The binder covers a surface of integration host factor subunit beta, from Mariprofundus sp. NF, where a helix lies beside a β-strand and its flanking loops. The binder is a nanobody (VHH), and each chain is numbered sequentially, without an antibody numbering scheme.

Target sequence: MTKSELVEIIAEKQGGITRREAEVVVNTILSVIGDALATGGHVELRGFGSFSTKQRNARLGRNPKTGDSVVVPAKTVPHFKPGKELRERVGSAA

Starting nanobody: QVQLQESGGGLVQSGGSLRLSCAASRNISILILVGWYRQAPGNQRELVASILGDILLTYVDSVKGRFTISRDIAENTVYLQMNSLNPEDTAVYYCKGTKLGGDDEDDYWGKGTQVTVSS

Co-folded model of the target and the binder:
């Protein structure tokens, strides 16, 4: 599913809002999540999960083309923690 | 026009709790994004927490685990529960609402409520 497809689904299902309005909503959601994480903050989506950041330590890795050792530098990365309901839904899908 | 009014501020000792309320004069559901901001003397106004609809909650790192934002659509009110307060939380707290499909000019601000945390 692409962003454009999500916007179309929202506009069709909600009724009473335009595609333009649905696009603004989707962009706002993405911006709020992104801005919060960019400043080291936290995001909670009720019934779904939460976003935070994690620090990854520097480590020694290998160049897959050459086999040579390389330093992988420390960095801050986004991290998603699924909530209980989502974990149960995914765990019961068979 | 929607008018926002904050309440619940005051003086509290370090480690104490306060609950701020942001009441809307009209249907608050048209304000899809509601945020609490704070401004200490000499600083810029900063976002503290926000709620989009009633399901997407954000917090700055300094308040995570201590502050909780919530929304009561039936009472046209957004709350900020503030626990484990410390003197660095001292500021004027503002409520801001953003209208669905509106421009930035459709942002609505309350007048602010003072929170003072003594040591």
């Amino acid at each position: 599913m692409t962003k454009s497809e999500l916007v179309e689904i929202i506009a069709e299902k909600q009724g009473g809002i335009t595609r333009r309005e649905a696009e603004v909503v989707v962009n706002t959601i993405l911006s709020v999540i992104g801005d919060a994480l960019a400043t080291g903050g936290h995001v909670e989506l009720r019934g779904f999960g939460s976003f935070s950041t994690k620090q990854r330590n520097a480590r020694l890795g290998r160049n897959p083309k050459t086999g040579d050792s390389v330093v992988v530098p420390a960095k801050t990365v986004p991290h998603f923690k699924p909530g209980k309901e989502l974990r149960e839904r995914v765990g019961s899908a068979a | 026009q929607v008018q926002l009014q904050e309440s619940g501020g005051g003086l509290v000792q370090s480690g104490g709790s306060l609950r701020l309320s942001c009441a809307a004069s009209r249907n608050i559901s048209i304000l899809i994004l509601v945020g609490w901001y704070r401004q200490a003397p000499g600083n810029q106004r900063e976002l503290v927490a926000s709620i989009l609809g009633d399901i997407l909650l954000t917090y700055v790192d300094s308040v995570k685990g201590r502050f909780t934002i919530s929304r009561d659509i039936a009472e046209n009110t957004v709350y900020l529960q503030m626990n484990s307060l410390n003197p660095e939380d001292t500021a004027v707290y503002y409520c801001k609402g953003t209208k669905l499909g509106g421009d930035d000019e459709d942002d609505y601000w309350g007048k602010g409520t003072q929170v003072t945390v003594s040591s």

At the start, the nanobody's CDR2 runs along the target strand, with binder I55, L57 and Y59 forming backbone hydrogen bonds to target R46, E44 and H42, respectively. Each round mutates the parent sequence, meaning the best nanobody so far, and is judged against it. All structures and outcomes are computed predictions, untested by experiment.

## Round 1: D54→V/L56→P

In CDR2, D54 only grazes target R46, while L56 sits among target I29, I33, V43 and L45. The variant ranks far worse, and no reliable complex is predicted. Proline lacks leucine's reach and constrains the backbone, so it may disturb both the hydrophobic packing and the strand pairing, although V54 could also contribute.

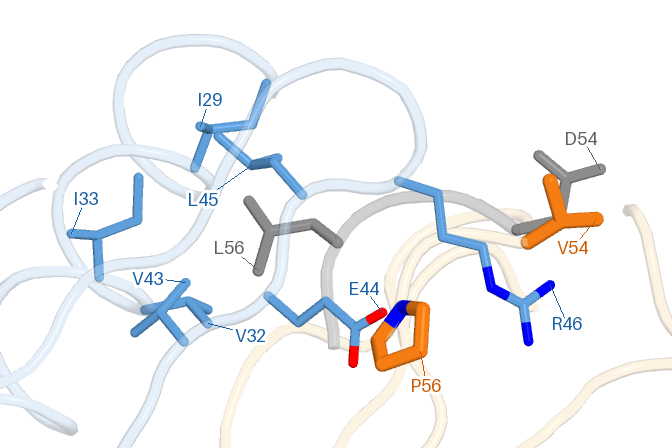
L56→P/D54→V on the parent's pose near target I29, I33, V43, L45 and R46, with old side chains gray, new ones orange and target residues blue. Throughout, dashed lines are the polar contacts of just the one model drawn; some don't hold up in repeat predictions, and the text doesn't count them.

## Round 2: L33→V/I55→G/G101→L

L33 in CDR1 rests against target V32, I55 in CDR2 pairs with the backbone of target R46, and G101 in CDR3 has no consistent partner. Predicted affinity is much lower, and the nanobody cannot be placed with confidence. Glycine might loosen the paired strand, but its effect is inseparable from the other mutations.

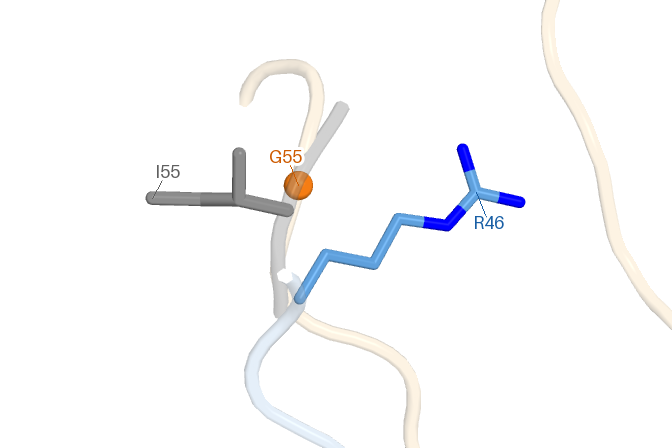
I55→G beside target R46, overlaid on the parent's pose.

## Round 3: T58→V/E105→L

T58 in CDR2 lies against target A36 and V43, whereas E105 in CDR3 makes no lasting contact. The pair is predicted to improve binding greatly, and the variant becomes the parent sequence. V58 keeps the contact with target A36, and L105 reaches target V24. Both mutations put nonpolar groups against nonpolar surface, which probably avoids the cost of stripping water from a hydroxyl or carboxylate. Either could account for most of the gain.

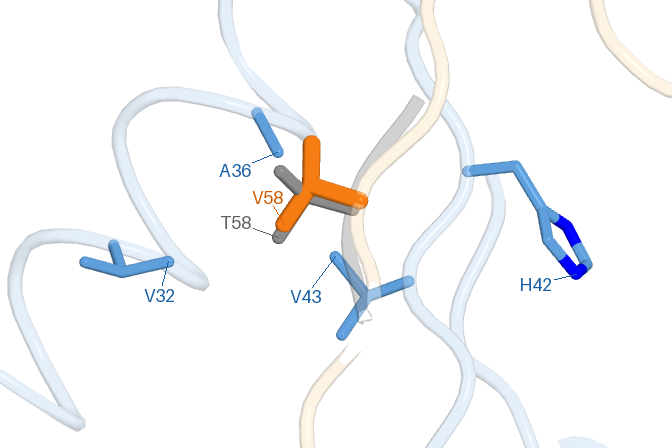
T58→V with target V32, A36, H42 and V43.

## Round 4: I32→L/D54→E

I32 in CDR1 just brushes target T28, and D54 in this parent has a backbone hydrogen bond to target R46. The variant ranks better, so both mutations are carried forward. L32 settles against target T28, and E54 retains only a marginal contact with target R46, against which binder I55 now packs. Leucine branches farther from the backbone than isoleucine and may fit the helix better, though the rearrangement around the arginine could matter too.

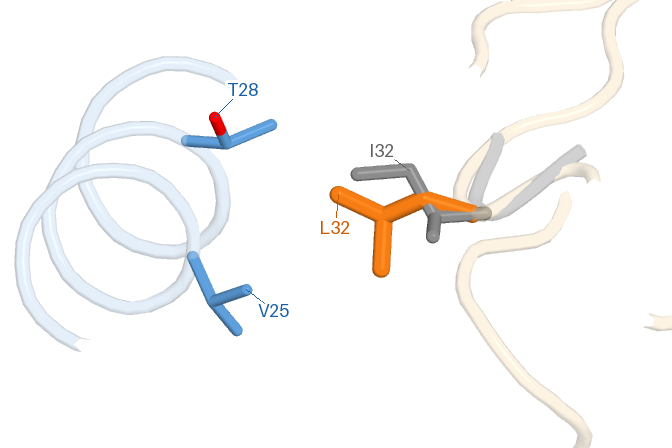
I32→L with target V25 and T28.

## Round 5: L32→I/L56→F

L32 contacts target T28, and L56 nestles against target I33, V43 and L45. These mutations are predicted to impair binding severely, leaving no dependable pose. Phenylalanine is hydrophobic, but its ring may be too bulky for the space between helix and strand. Undoing I32→L may add to the loss.

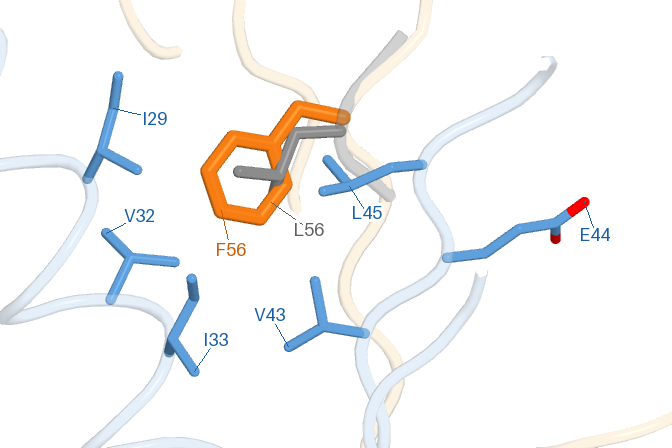
L56→F among target I29, I33, V43 and L45.

## Round 6: L52→V/L100→M

Both leucines face the helix: L52 in CDR2 meets target T28 and I29, and L100 in CDR3 covers target E21, V24 and V25. The result ranks far worse. M100 keeps the same partners, while V52 touches target V32 instead of its former ones. This suggests that valine is too short to do the job of L52, although a cost from the more flexible methionine is not excluded.

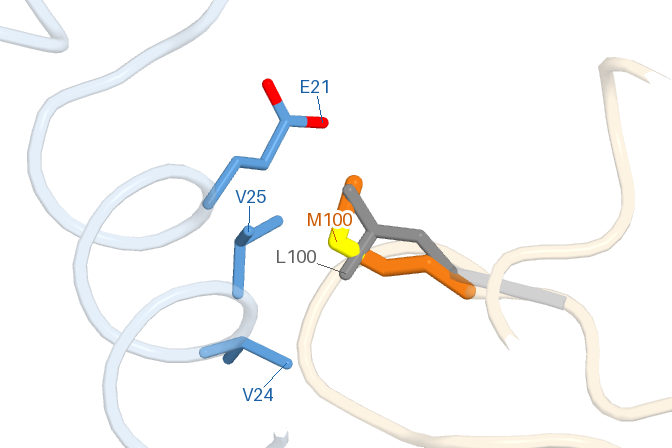
L100→M with target E21, V24 and V25.

## Round 7: V58→I/Y59→L

V58 abuts target A36, and Y59 pairs with the backbone of target H42. Predicted affinity is far lower, with no trustworthy placement of the nanobody. Isoleucine may crowd the helix. Leucine could in principle keep the backbone bond, so any cost at position 59 may reflect how tyrosine supports the nanobody's own structure.

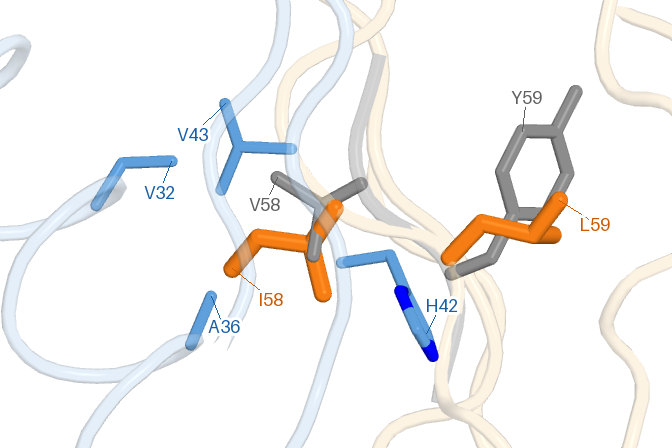
V58→I/Y59→L on the parent's pose, with target A36, H42 and V43.

## Round 8: E54→D/V58→T/L105→A

E54 lightly touches target R46, V58 meets target A36, and L105 leans on target V24. This combination ranks far worse. D54 forms a backbone hydrogen bond to target R46, and T58 contacts target A36 and V43. A105 no longer holds the helix, and binder D103 loses its packing against target R20. The likely cause is removal of the nonpolar groups gained in round 3, perhaps loosening CDR3.

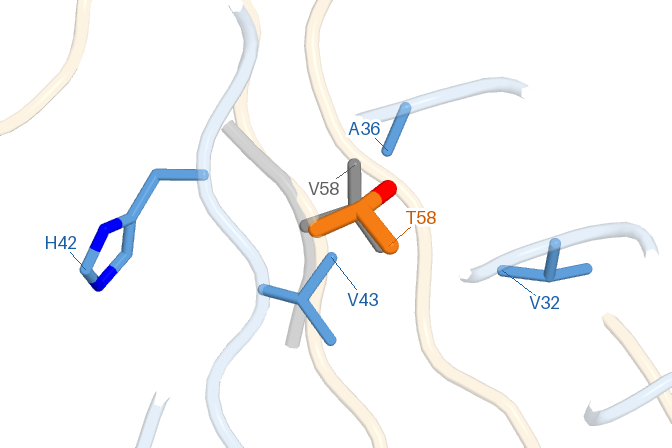
V58→T with target V32, A36, H42 and V43.

## Round 9: L33→K/I55→V/D104→T

L33 lies against target V32, I55 both pairs with and packs against target R46, and D104 in CDR3 skims target V24. Predicted affinity is higher, and all three mutations enter the parent sequence. V55 preserves both interactions, K33 only grazes target V32, and T104 has no stable partner. The contacts do not explain the gain.

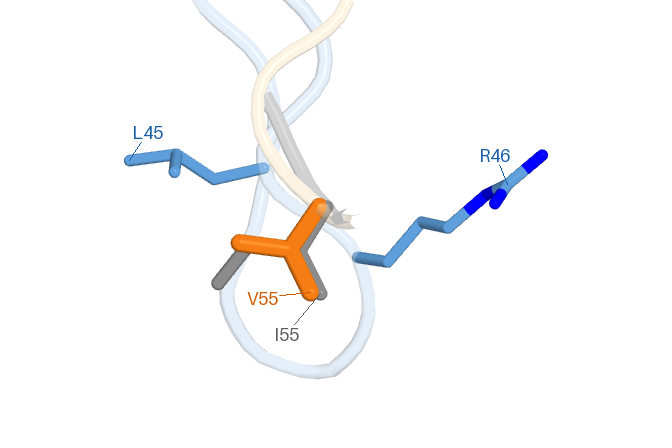
I55→V with target L45 and R46.

## Round 10: L56→E/T104→E

L56 occupies the hollow formed by target I29, I33, V43 and L45, while T104 has no regular contact. The mutations are predicted to impair binding greatly, and no convincing complex emerges. Burying a carboxylate among aliphatic side chains is costly, making E56 the likelier cause.

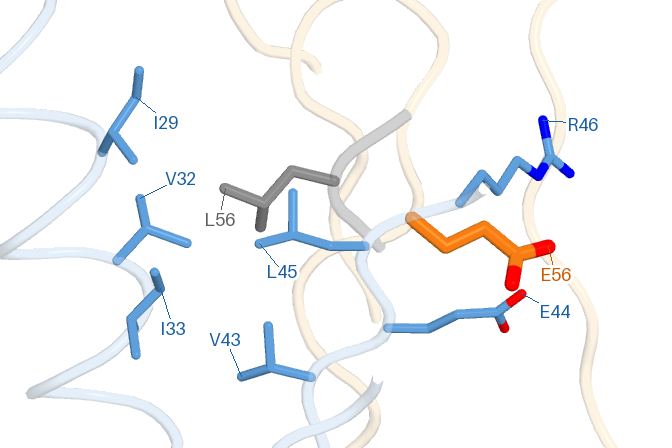
L56→E on the parent's pose, among target I29, I33, V43 and L45.

## Round 11: L56→I/Y59→R/L105→Q

L56 sits in the same hollow, Y59 bonds to the backbone of target H42, and L105 covers target V24. The variant ranks far worse, and its pose is uncertain. Isoleucine's branching may fit the hollow poorly, arginine adds charge beside the paired strand, and glutamine is a polar partner for valine. Any of these could be responsible.

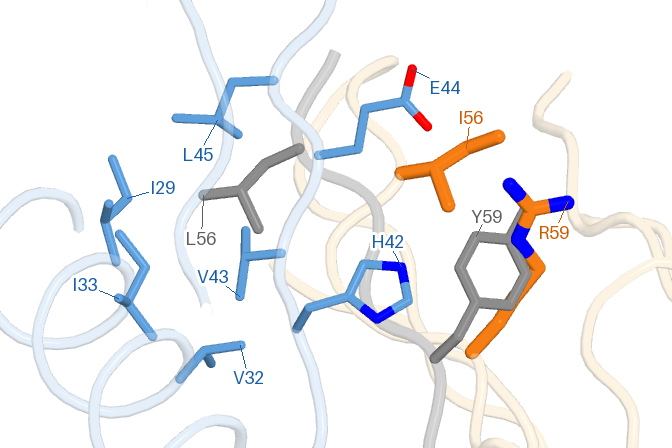
L56→I/Y59→R with target I29, I33, H42, V43 and L45.

## Round 12: L32→M/L56→M/L57→S

L32 touches target T28, and L56 fills the hollow. L57 pairs with the backbone of target E44 and lies across target E44 and R46. Much lower affinity is predicted, without a reliable pose. Serine probably gives up side-chain packing along the strand, and the flexible methionines may fit less snugly than leucine.

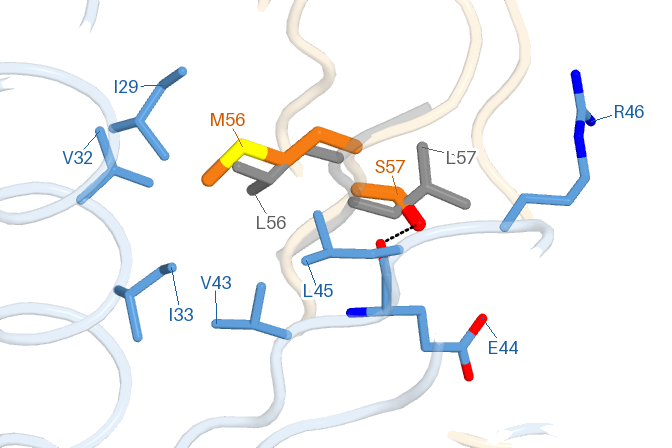
L56→M/L57→S with target I29, I33 and V43 through R46.

## Round 13: E54→D/V55→I/D106→E

In this parent, E54 and V55 each make a backbone hydrogen bond to target R46, V55 also packs against it, and D106 in CDR3 has no steady partner. The ranking is essentially unchanged, and the parent sequence is kept. Both bonds persist, I55 lacks the packing, binder K33 gains contact with target V32, and E106 stays free. Conservative changes are probably tolerated here because the bonds rely on backbone atoms.

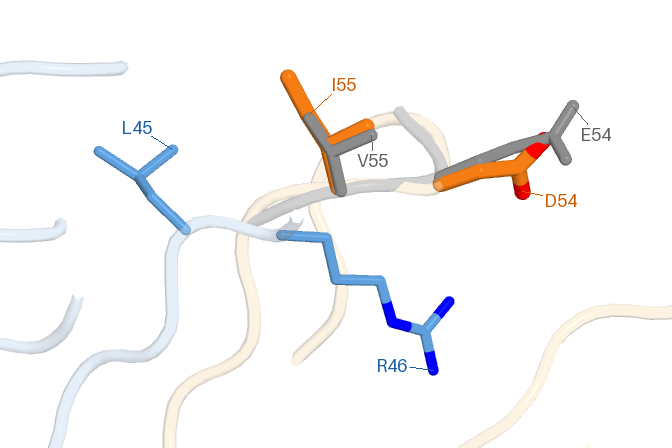
V55→I/E54→D with target L45 and R46.

## Round 14: V58→S/L105→R

V58 and L105 meet the helix at target A36 and V24, respectively. Replacing them is predicted to impair binding sharply, and the nanobody finds no well-defined position. A small hydroxyl side chain and a long charged one presumably suit these nonpolar spots poorly. As in rounds 3 and 8, the two positions change together.

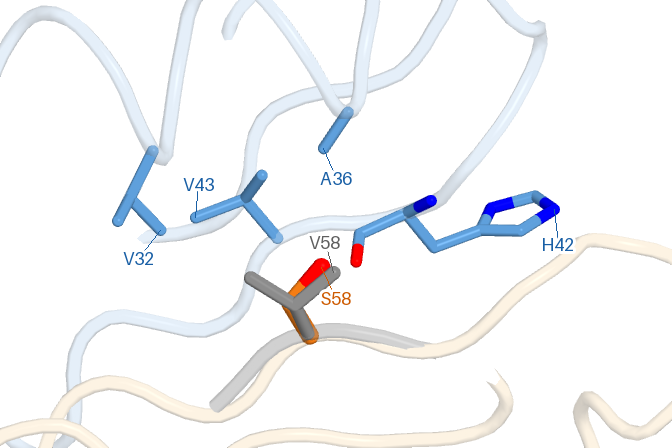
V58→S on the parent's pose, near target V32, A36 and V43.

## Round 15: E54→Q/D103→N

E54 has its backbone bond to target R46, while D103 in CDR3 packs against target R20 and forms a salt bridge with it. Predicted affinity is about the same, so the parent sequence stays. Q54 keeps the bond, and N103 keeps the packing without the salt bridge. That charge pair appears to add little, perhaps because water competes for both partners.

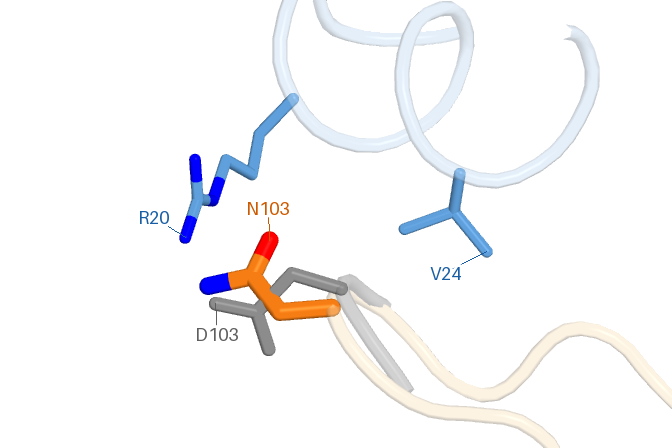
D103→N with target R20 and V24.

## Round 16: L32→I/K33→L

In CDR1, L32 rests on target T28 and K33 makes glancing contact with target V32. The variant ranks worse. L33 restores packing against target V32, but I32 loses steady contact with the target. Together with round 4, this points to a preference for leucine at position 32, although K33 may help in a way the contacts do not show.

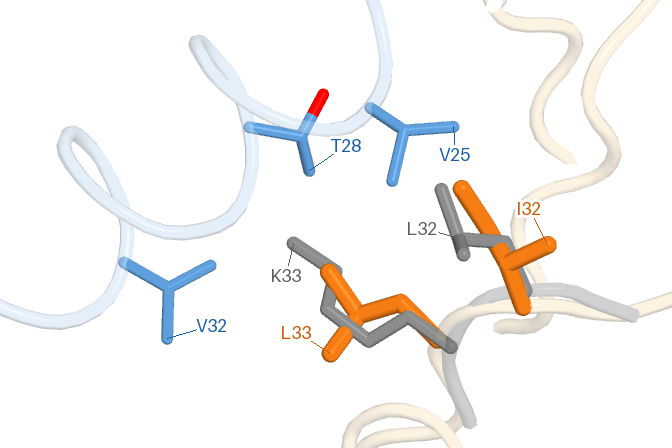
L32→I/K33→L with target V25, T28 and V32.

## Round 17: G101→L/D106→I

Neither G101 nor D106 in CDR3 consistently touches the target. Predicted binding is little changed, and the mutations are not retained. The new side chains also find no partner, suggesting that added hydrophobic bulk gains nothing where it does not reach the target.

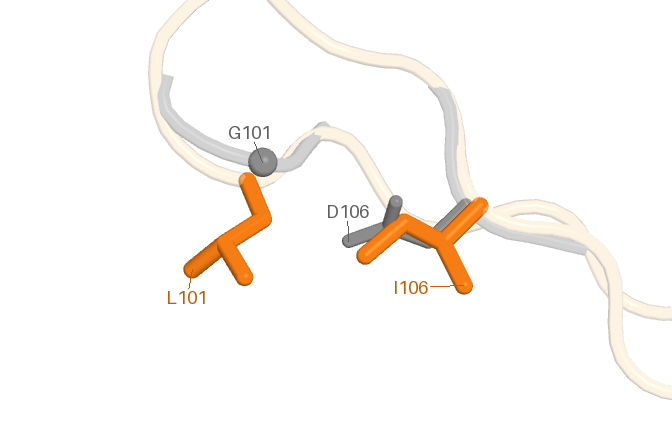
G101→L/D106→I, with no target residue near enough to be drawn.

## Round 18: L57→Y/D103→E

L57 pairs with target E44 and packs against target E44 and R46, while D103 forms the salt bridge with target R20. Lower affinity is predicted. Y57 keeps the backbone bond and the packing against target R46, to which it adds a hydrogen bond, but stops packing against target E44. Binder E54 loses its bond to target R46, binder L52 gains contact with target V32, and E103 touches target R20 without a salt bridge. Since losing that bridge is tolerated in round 15, tyrosine's disturbance of the strand contacts is the likelier cause.

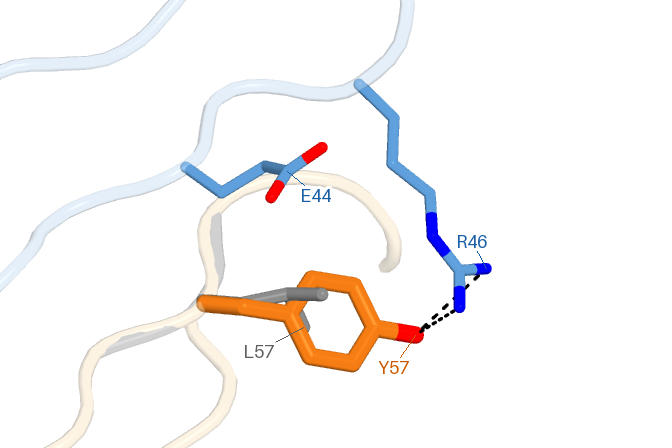
L57→Y with target E44 and R46.

## The resulting design

The best design is the parent sequence established in round 9. It carries I32→L/L33→K/D54→E/I55→V/T58→V/D104→T/E105→L, ranks far better than the start and has a confidently predicted interface.

Final nanobody: QVQLQESGGGLVQSGGSLRLSCAASRNISILLKVGWYRQAPGNQRELVASILGEVLLVYVDSVKGRFTISRDIAENTVYLQMNSLNPEDTAVYYCKGTKLGGDTLDDYWGKGTQVTVSS

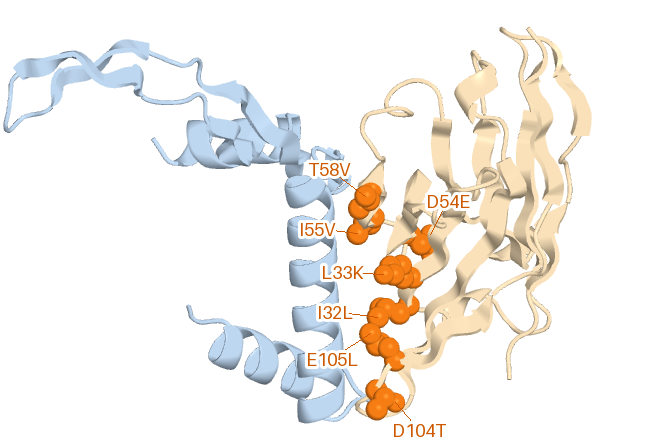
The final complex, with the target pale blue, the binder pale orange and side chains that differ from the start as orange spheres.

The predictions favor a binder that pairs with the target strand and lays aliphatic side chains along the adjoining helix. Binder V55, L57 and Y59 supply the backbone bonds, while framework D61 and K64 also engage target H42. At the center, binder L56 fits among target I29, I33, V43 and L45. Every variant replacing it, whether with proline, phenylalanine, glutamate, isoleucine or methionine, ranks far worse, though each also carries other mutations.

Along the helix, the favored arrangement has L32 on target T28, L52 on target I29, a compact V58 on target A36, L100 on target E21 and V24, and L105 also on target V24. There is more latitude at binder positions 54, 55, 101 and 106, and the salt bridge from D103 to target R20 appears dispensable.

Because no mutation is tested alone, these preferences remain inferences. The predictions argue against reshaping or charging L56, shortening L52, putting polar or smaller residues at positions 58 and 105, introducing glycine or proline into the paired strand, and replacing L57 or Y59 on the assumption that only their backbones matter.